A binder for this site on the bacterial ribonuclease VapC has to satisfy two kinds of chemistry at once. The site's strands offer nonpolar side chains and backbone groups, while the neighbouring helices and loops carry both positive and negative charges, which are costly to take out of water without a partner.

The target sequence is: MLLDSNVIIYGARPSYDSVRRFIDGQEAMVSAVSRVEVLGYHKLTSQHHRKLEDLFRSLLVLPISDPIIERAIALRQQRRMSLGDALIAATALVHDLKLATANTNDFDWIGGLNVVNPIAR

The starting binder is a nanobody: EVQLVESGGGLVQPGGSLTLSCAASGSIFPVDNWAWYRQAPGKKRELVAGITIGGKKAYMDSVKGRFTISRDNAKNSVYLQMNSLRAEDTAVYYCAAGRQTSTSYRDYWGQGTLVTVSS

Computed backbone of the complex, before any changes:
């Protein structure tokens, strides 16, 4: 299971124990892009930054490879999407992983990509 | 500088077993995540298995039930036990080590060890 950045953010929050349990119950992986998106947020408190670092340390971080870059290029040629979303979707496609995200509409148009929302009630 | 050194590759018959080892030399402490990758001739490098600092394991479907990843933190090493080997497992196998600190993230890669499965 590849986690989108928003799932990682929710998994570090105390009020989202169900998201944290979801992450802990998966063979959870993240893109290196998610480190930039999550840990680079300019409004992080020191407390939140430490919690997110601890969470990332418990996850398998996948590098951005040349096949991932080429796949992300192809996705952005098909539809307007952010650089981060393209790299995350490309990572899931290259490794044949399901993608967990709160924003399934951003990704569900992509053929061959299995998308789940662990936050939905 | 930090080097990862793979060993244990070789020629084996279909159905056979091999154990790959990878050790980090130098001052890489601690390794947070280990992974094994492989690259068959003419194919893209693919993830095989990963293991987190907490010991949580992940496997690609093509190797589940046949391969087992493990780590020895005292020796700063990772292992891949490969059982029931098939011709399609023929590849150069690479270990990868990730280290995350509050100020940095670094990936380290080995030079690879060849596994050939042939009758």
């Amino acid at each position: 299971m590849l986690l989108d950045s928003n799932v990682i953010i929710y998994g570090a929050r105390p009020s989202y124990d169900s998201v944290r349990r979801f992450i802990d119950g998966q063979e959870a992986m993240v893109s290196a892009v998610s480190r930039v998106e999550v840990l680079g947020y300019h409004k992080l408190t020191s407390q939140h930054h430490r919690k997110l670092e601890d969470l990332f340390r418990s996850l398998l971080v996948l590098p951005i490879s040349d096949p991932i870059i080429e796949r992300a290029i192809a996705l952005r040629q098909q539809r307007r999407m952010s650089l981060g979303d393209a790299l995350i979707a490309a990572t899931a496609l290259v490794h044949d992983l399901k993608l967990a995200t709160a924003n399934t509409n951003d990704f569900d148009w992509i053929g061959g990509l299995n998308v789940v929302n662990p936050i939905a009630r | 500088e930090v080097q990862l050194v793979e060993s244990g590759g070789g020629l084996v018959q279909p159905g056979g077993s091999l154990t790959l080892s990878c050790a980090a030399s130098g001052s890489i402490f601690p390794v947070d995540n280990w992974a094994w990758y492989r690259q068959a001739p003419g194919k893209k490098r693919e993830l095989v298995a990963g293991i987190t600092i907490g010991g949580k394991k992940a496997y690609m479907d093509s190797v589940k039930g046949r391969f087992t990843i493990s780590r020895d933190n005292a020796k700063n090493s990772v292992y891949l036990q490969m059982n029931s080997l098939r011709a399609e497992d023929t590849a150069v196998y690479y270990c990868a080590a990730g280290r995350q600190t509050s100020t940095s993230y670094r990936d380290y890669w080995g030079q690879g060890t060849l596994v050939t499965v042939s009758s």

Residues are numbered sequentially along each chain, not by an antibody scheme. All structures and outcomes here come from a model that predicts protein structure, and none has been tested experimentally.

At the start, binder N33 in CDR1 and T52 and I53 in CDR2 lie along the target stretch from R57 to L60. In CDR3, Q100 and Y105 meet target R35. Salt bridges join binder D32 to target R57 and binder K64 to target E27. Every mutation is made in the binder, and each mutant is compared with the baseline, the best design so far.

G50R is predicted to impair binding severely. The glycine only grazes target L60, and with arginine in its place the model finds no reliable arrangement of the complex. A long side chain probably has no room where glycine needs space for only a hydrogen atom.

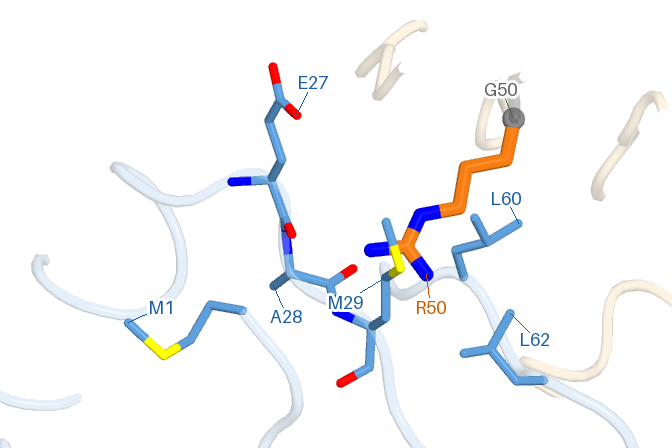
G50R is overlaid on the earlier pose near target E27, M29 and L60, with the old side chain in gray, the new one in orange and target residues in blue. Dashes in these pictures mark polar contacts in a single prediction; only those that persist from model to model count as bonds in the text.

S104H ranks about the same as the baseline and is not kept. Serine and histidine both make only glancing contact with target R35, so the ring appears to find nothing new to hold.

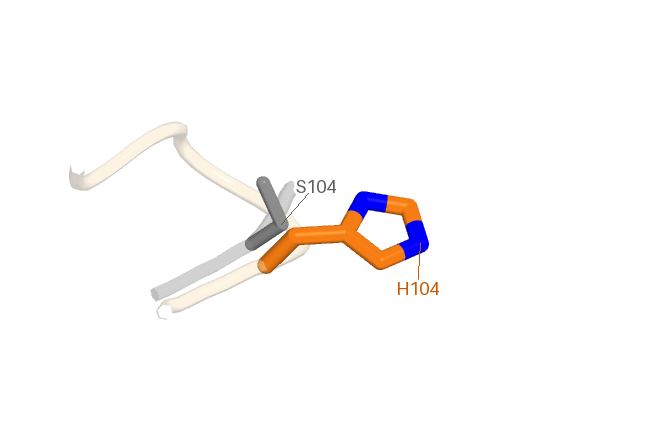
S104H is shown with no target residue close enough to be drawn.

The double mutant D32G/A58K ranks far worse. In the baseline, binder D32 pairs with target R57 and binder A58 rests against target E27, but the mutant cannot be placed with confidence. A lost salt bridge, a more flexible loop or a crowded lysine could each be responsible.

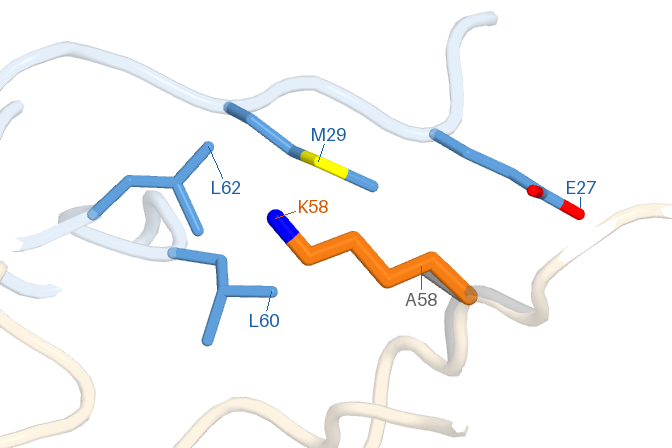
A58K is overlaid on the earlier pose beside target E27, M29, L60 and L62.

K56D/S102D also ranks far worse, leaving no dependable model of the complex. Binder K56 donates hydrogen bonds to the backbone of target D24 and Q26, which a carboxylate cannot do. Binder S102 lies at the edge of target H49 and E53, where a new negative charge might be repelled by the glutamate. The two effects cannot be separated.

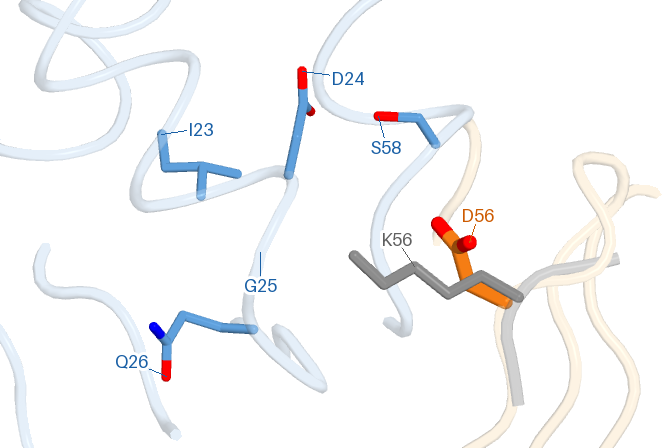
K56D is overlaid on the earlier pose near target D24, G25 and Q26.

With D32Q/Y105D, predicted binding is greatly impaired. The mutations remove the charge that pairs with target R57 and the ring that lies against target R35 and V61, and no convincing pose remains. Putting aspartate against a valine is plausibly costly, although either mutation could contribute.

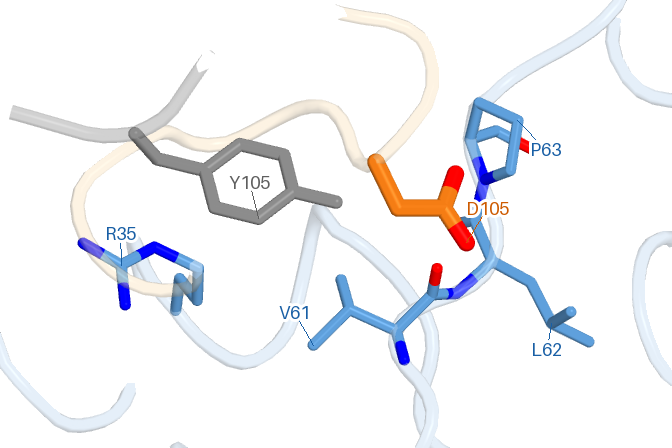
Y105D is overlaid on the earlier pose beside target R35, V61 and P63.

G54K/A58V is predicted to improve binding greatly and becomes the baseline. Where glycine has no lasting contact, binder K54 forms a salt bridge with target D54, hydrogen bonds to its backbone and lies along target R57 and S58. Binder V58 keeps the contact with target E27 and also reaches target M29 and L60, a good match for a small branched hydrocarbon. Elsewhere, binder M60 replaces binder L47 against target M29, and binder K56 loses its bond to target Q26. Both mutations add contacts, so neither can take sole credit.

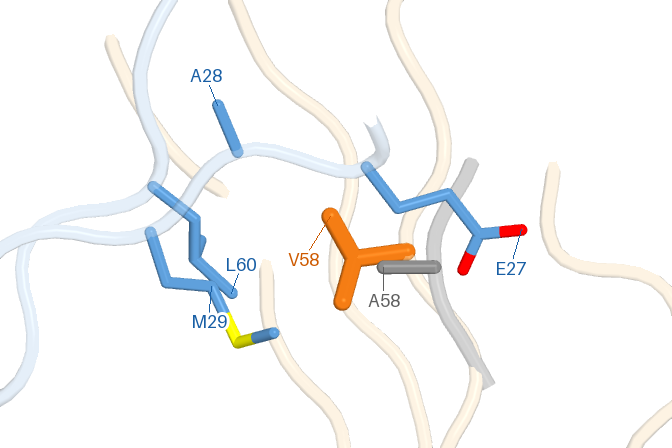
A58V is shown with target E27, A28, M29 and L60.

N33M/I53Y ranks worse than this new baseline. The methionine extends the packing at position 33 from target L60 to V61, but the tyrosine scarcely meets target R57, against which isoleucine rests. Neighbouring binder K54 also loses its packing and its backbone hydrogen bond. New bonds from binder K56 to the target backbone apparently do not compensate.

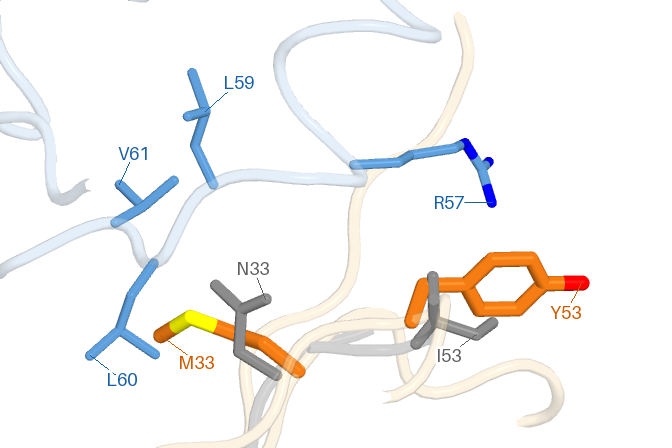
N33M/I53Y is shown with target R57, L59, L60 and V61.

K54Q/S102N is predicted to impair binding. Glutamine still touches target S58 but gives up the salt bridge and hydrogen bond to target D54, along with the packing on target R57. Position 102 stays marginal with either side chain, which points to the loss of the long, charged lysine as the likelier cause.

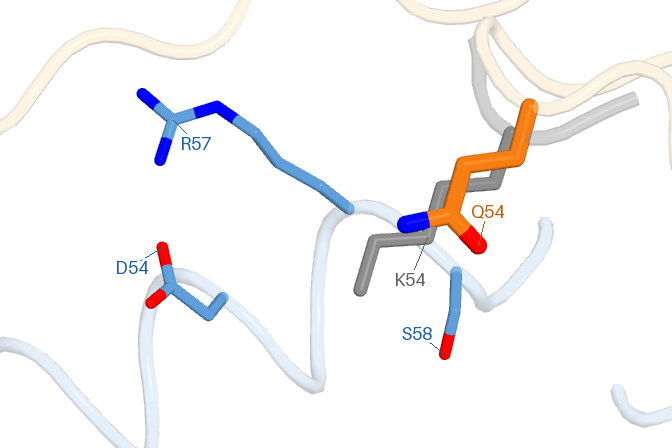
K54Q is shown with target D54, R57 and S58.

P30A ranks worse, although neither proline nor alanine makes steady contact with the target. Binder N33 and K56 regain hydrogen bonds to the target backbone, while binder K54 loses its backbone bond to target D54 and its packing on target R57. Because proline restricts backbone rotation, it may help indirectly by holding CDR1 in a shape that supports CDR2.

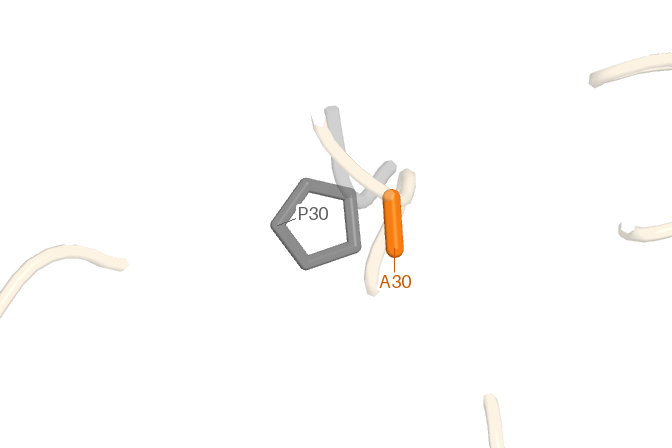
P30A is shown with no target residue near enough to appear.

R99E/D107Y ranks better, and both mutations are carried forward. Tyrosine settles against target P63, which aspartate hardly reaches, and an aromatic face is a favorable partner for a proline ring. Position 99 has no stable contact before or after, and binder Q100 loses its packing on target R35. The tyrosine is the visible gain, though an effect of the charge reversal at 99 is not excluded.

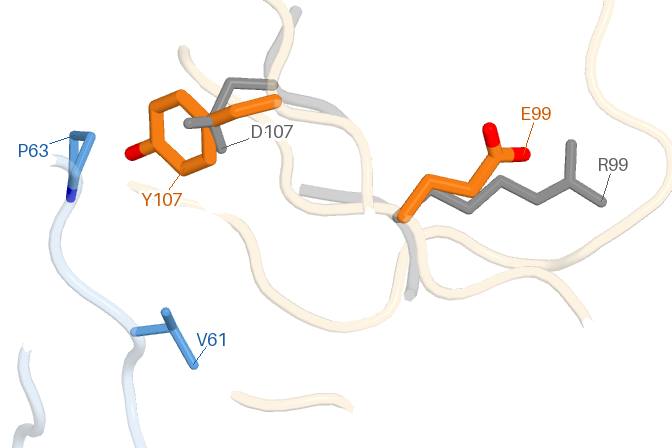
R99E/D107Y is shown with target V61 and P63.

A large loss in predicted binding follows from G50M/Y107V, for which no trustworthy pose emerges. Valine removes the ring that covers target P63, and methionine adds bulk near target L60. The result agrees with the crowding inferred from G50R, but the second mutation prevents a clean assignment.

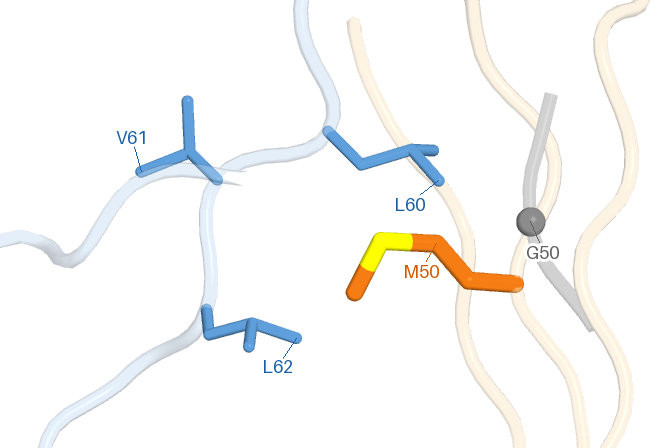
G50M is shown with target L60, V61 and L62.

K57R/Q100E leaves the ranking essentially unchanged, and the baseline stands. At position 100, a hydrogen bond to target R35 becomes a salt bridge, but the new carboxylate also sits close to target E53. Attraction and repulsion may roughly cancel. Either basic residue at position 57 only brushes target E27.

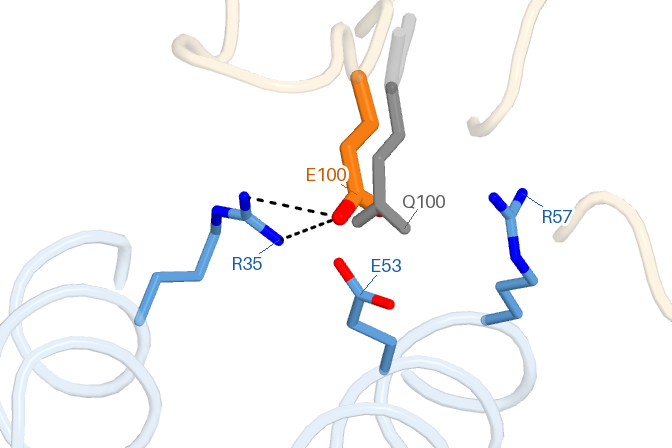
Q100E is shown with target R35, E53 and R57.

G50E/Q100Y ranks far worse, and the model cannot settle on a complex. Tyrosine replaces the amide that bonds to target R35, while glutamate brings bulk and charge near target L60. Positive, neutral and negative replacements for binder G50 have now all accompanied large losses. Size is thus the simplest common explanation, although only arginine is tested alone.

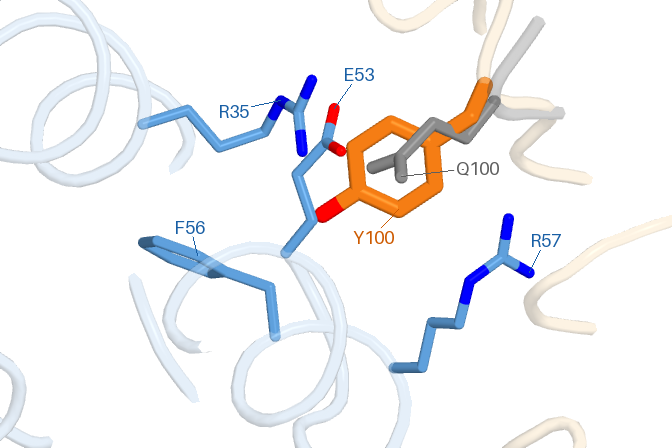
Q100Y is overlaid on the earlier pose among target R35, E53, F56 and R57.

The reversion Y107D is predicted to impair binding. Close packing on target P63 dwindles to a light touch, even as binder Q100 recovers its packing on target R35. Since binder E99 stays in place, this mutant isolates position 107 and shows that the tyrosine itself contributes.

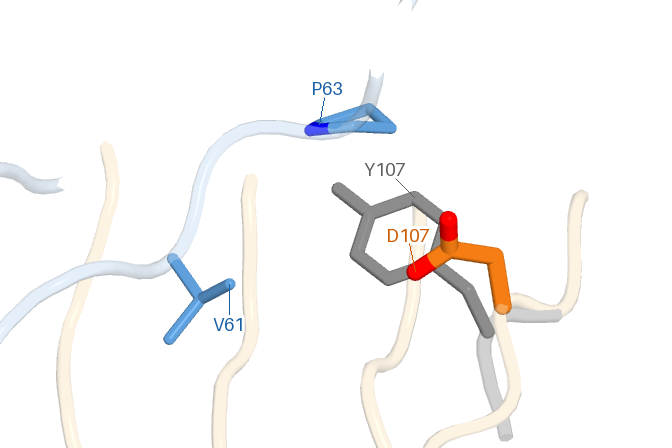
Y107D is shown with target V61 and P63.

Y107R likewise ranks worse. Arginine still lies against target P63 and adds a hydrogen bond to the backbone of target V61, while binder N33 trades packing on target L60 for a backbone bond to target L59. These contacts do not readily explain the loss. Possibly a neutral ring suits this nonpolar spot better than a charge of either sign.

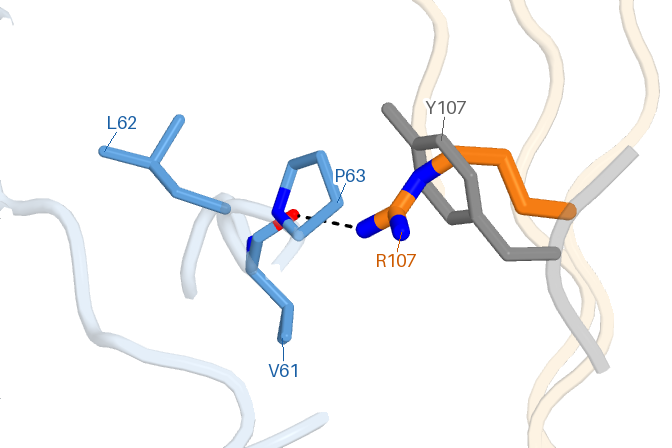
Y107R is shown with target V61, L62 and P63.

N33D/T52N makes no appreciable difference to predicted binding and is not retained. Aspartate keeps the contact with target L60 and adds a hydrogen bond to the backbone of target V61. Asparagine exchanges packing on target S58 and L59 for a bond to the S58 backbone. Among other shifts, binder K44 pairs with target E70 and binder V58 leaves target L60. The new polar contacts may do little more than repay the lost packing and displaced water.

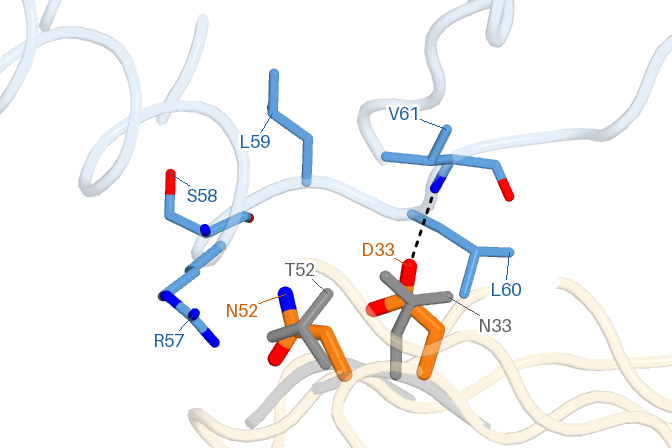
N33D/T52N is shown along the target stretch from R57 to V61.

D32N ranks about level with the baseline, which stays as it is. The amide loses the salt bridge to target R57 and keeps only a faint contact, so that ion pair seems to be worth little here. This suggests that lost charge at position 32 is not the main trouble in D32G/A58K or D32Q/Y105D, though those mutants have a different background.

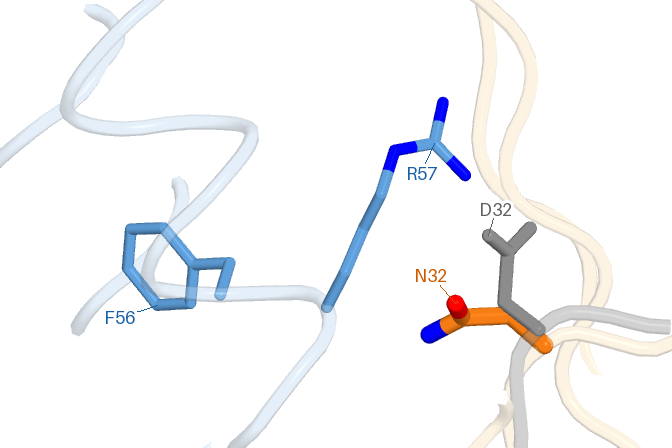
D32N is shown with target F56 and R57.

Y105F is predicted to improve binding and becomes the baseline. Without its hydroxyl, the ring keeps target R35 and V61 as partners and also reaches target A32 and P63. Binder N33 gains a bond to the backbone of target V61. Target R35 gains packing from binder Q100 and a bond from the backbone of binder T101, while binder K44 leaves target P67. Phenylalanine probably sits more snugly in this largely nonpolar patch because it has no polar tip to satisfy.

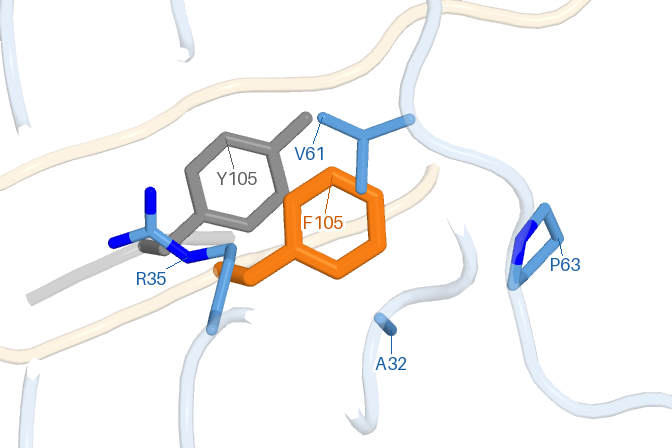
Y105F is shown with target A32, R35, V61 and P63.

Repeated in this background, Y107D ranks far worse. Both position 107 and binder F105 lose their packing on target P63. Hydrogen bonds from binder N33 to target V61 and from the binder S104 backbone to target R35 also disappear. The penalty is larger than before, which suggests that the tyrosine helps to seat the phenylalanine as well as making its own contact.

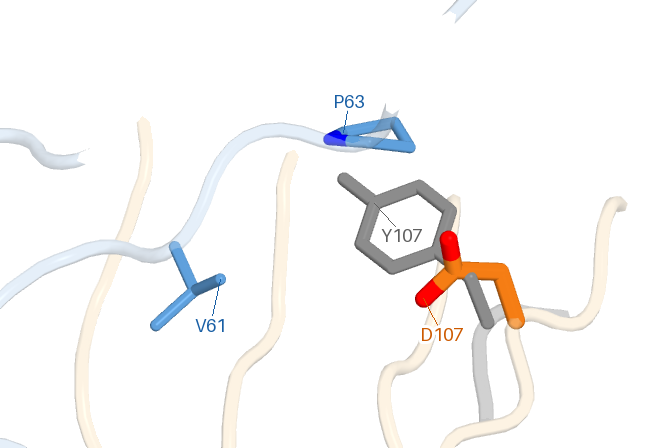
Y107D is shown beside target V61 and P63.

The best design overall is G54K/A58V/R99E/Y105F/D107Y, which ranks far better than the start and has a confidently predicted interface.

Its sequence is: EVQLVESGGGLVQPGGSLTLSCAASGSIFPVDNWAWYRQAPGKKRELVAGITIKGKKVYMDSVKGRFTISRDNAKNSVYLQMNSLRAEDTAVYYCAAGEQTSTSFRYYWGQGTLVTVSS

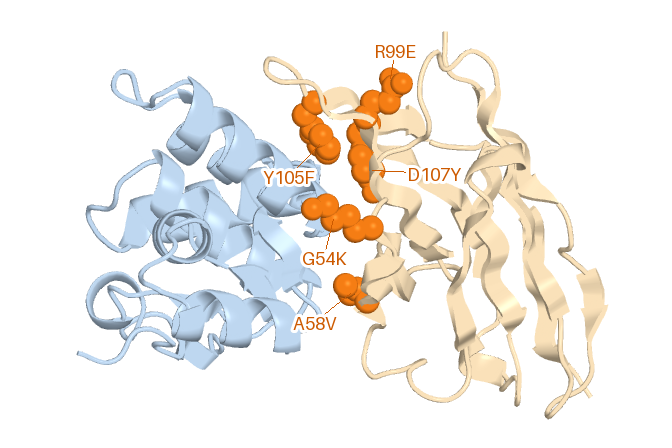
The whole final complex is shown with the target in pale blue, the binder in pale orange and the side chains that differ from the start as orange spheres.

The predictions favor a binder that covers the target's nonpolar patches and places polar groups around them. In CDR3, this means phenylalanine at 105 against target A32, R35, V61 and P63, supported by tyrosine at 107 on the same proline. In CDR2, the favored pair is a lysine at 54 that reaches target D54 and a compact hydrophobic valine at 58 against target M29 and L60. Binder I53 on target R57, binder K56 at the backbone of target D24 and binder Q100 at target R35 are retained around these positions, as is binder P30, which may shape its loop.

The predictions weigh against enlarging binder G50, putting a charge at 107 and, less certainly, putting one at 58 or 105. Polar contacts need to be judged in their surroundings: removing the salt bridge at position 32 changes little, and so does the mutant that adds one at 100 beside a like charge. Every favored mutant adds close packing against the target.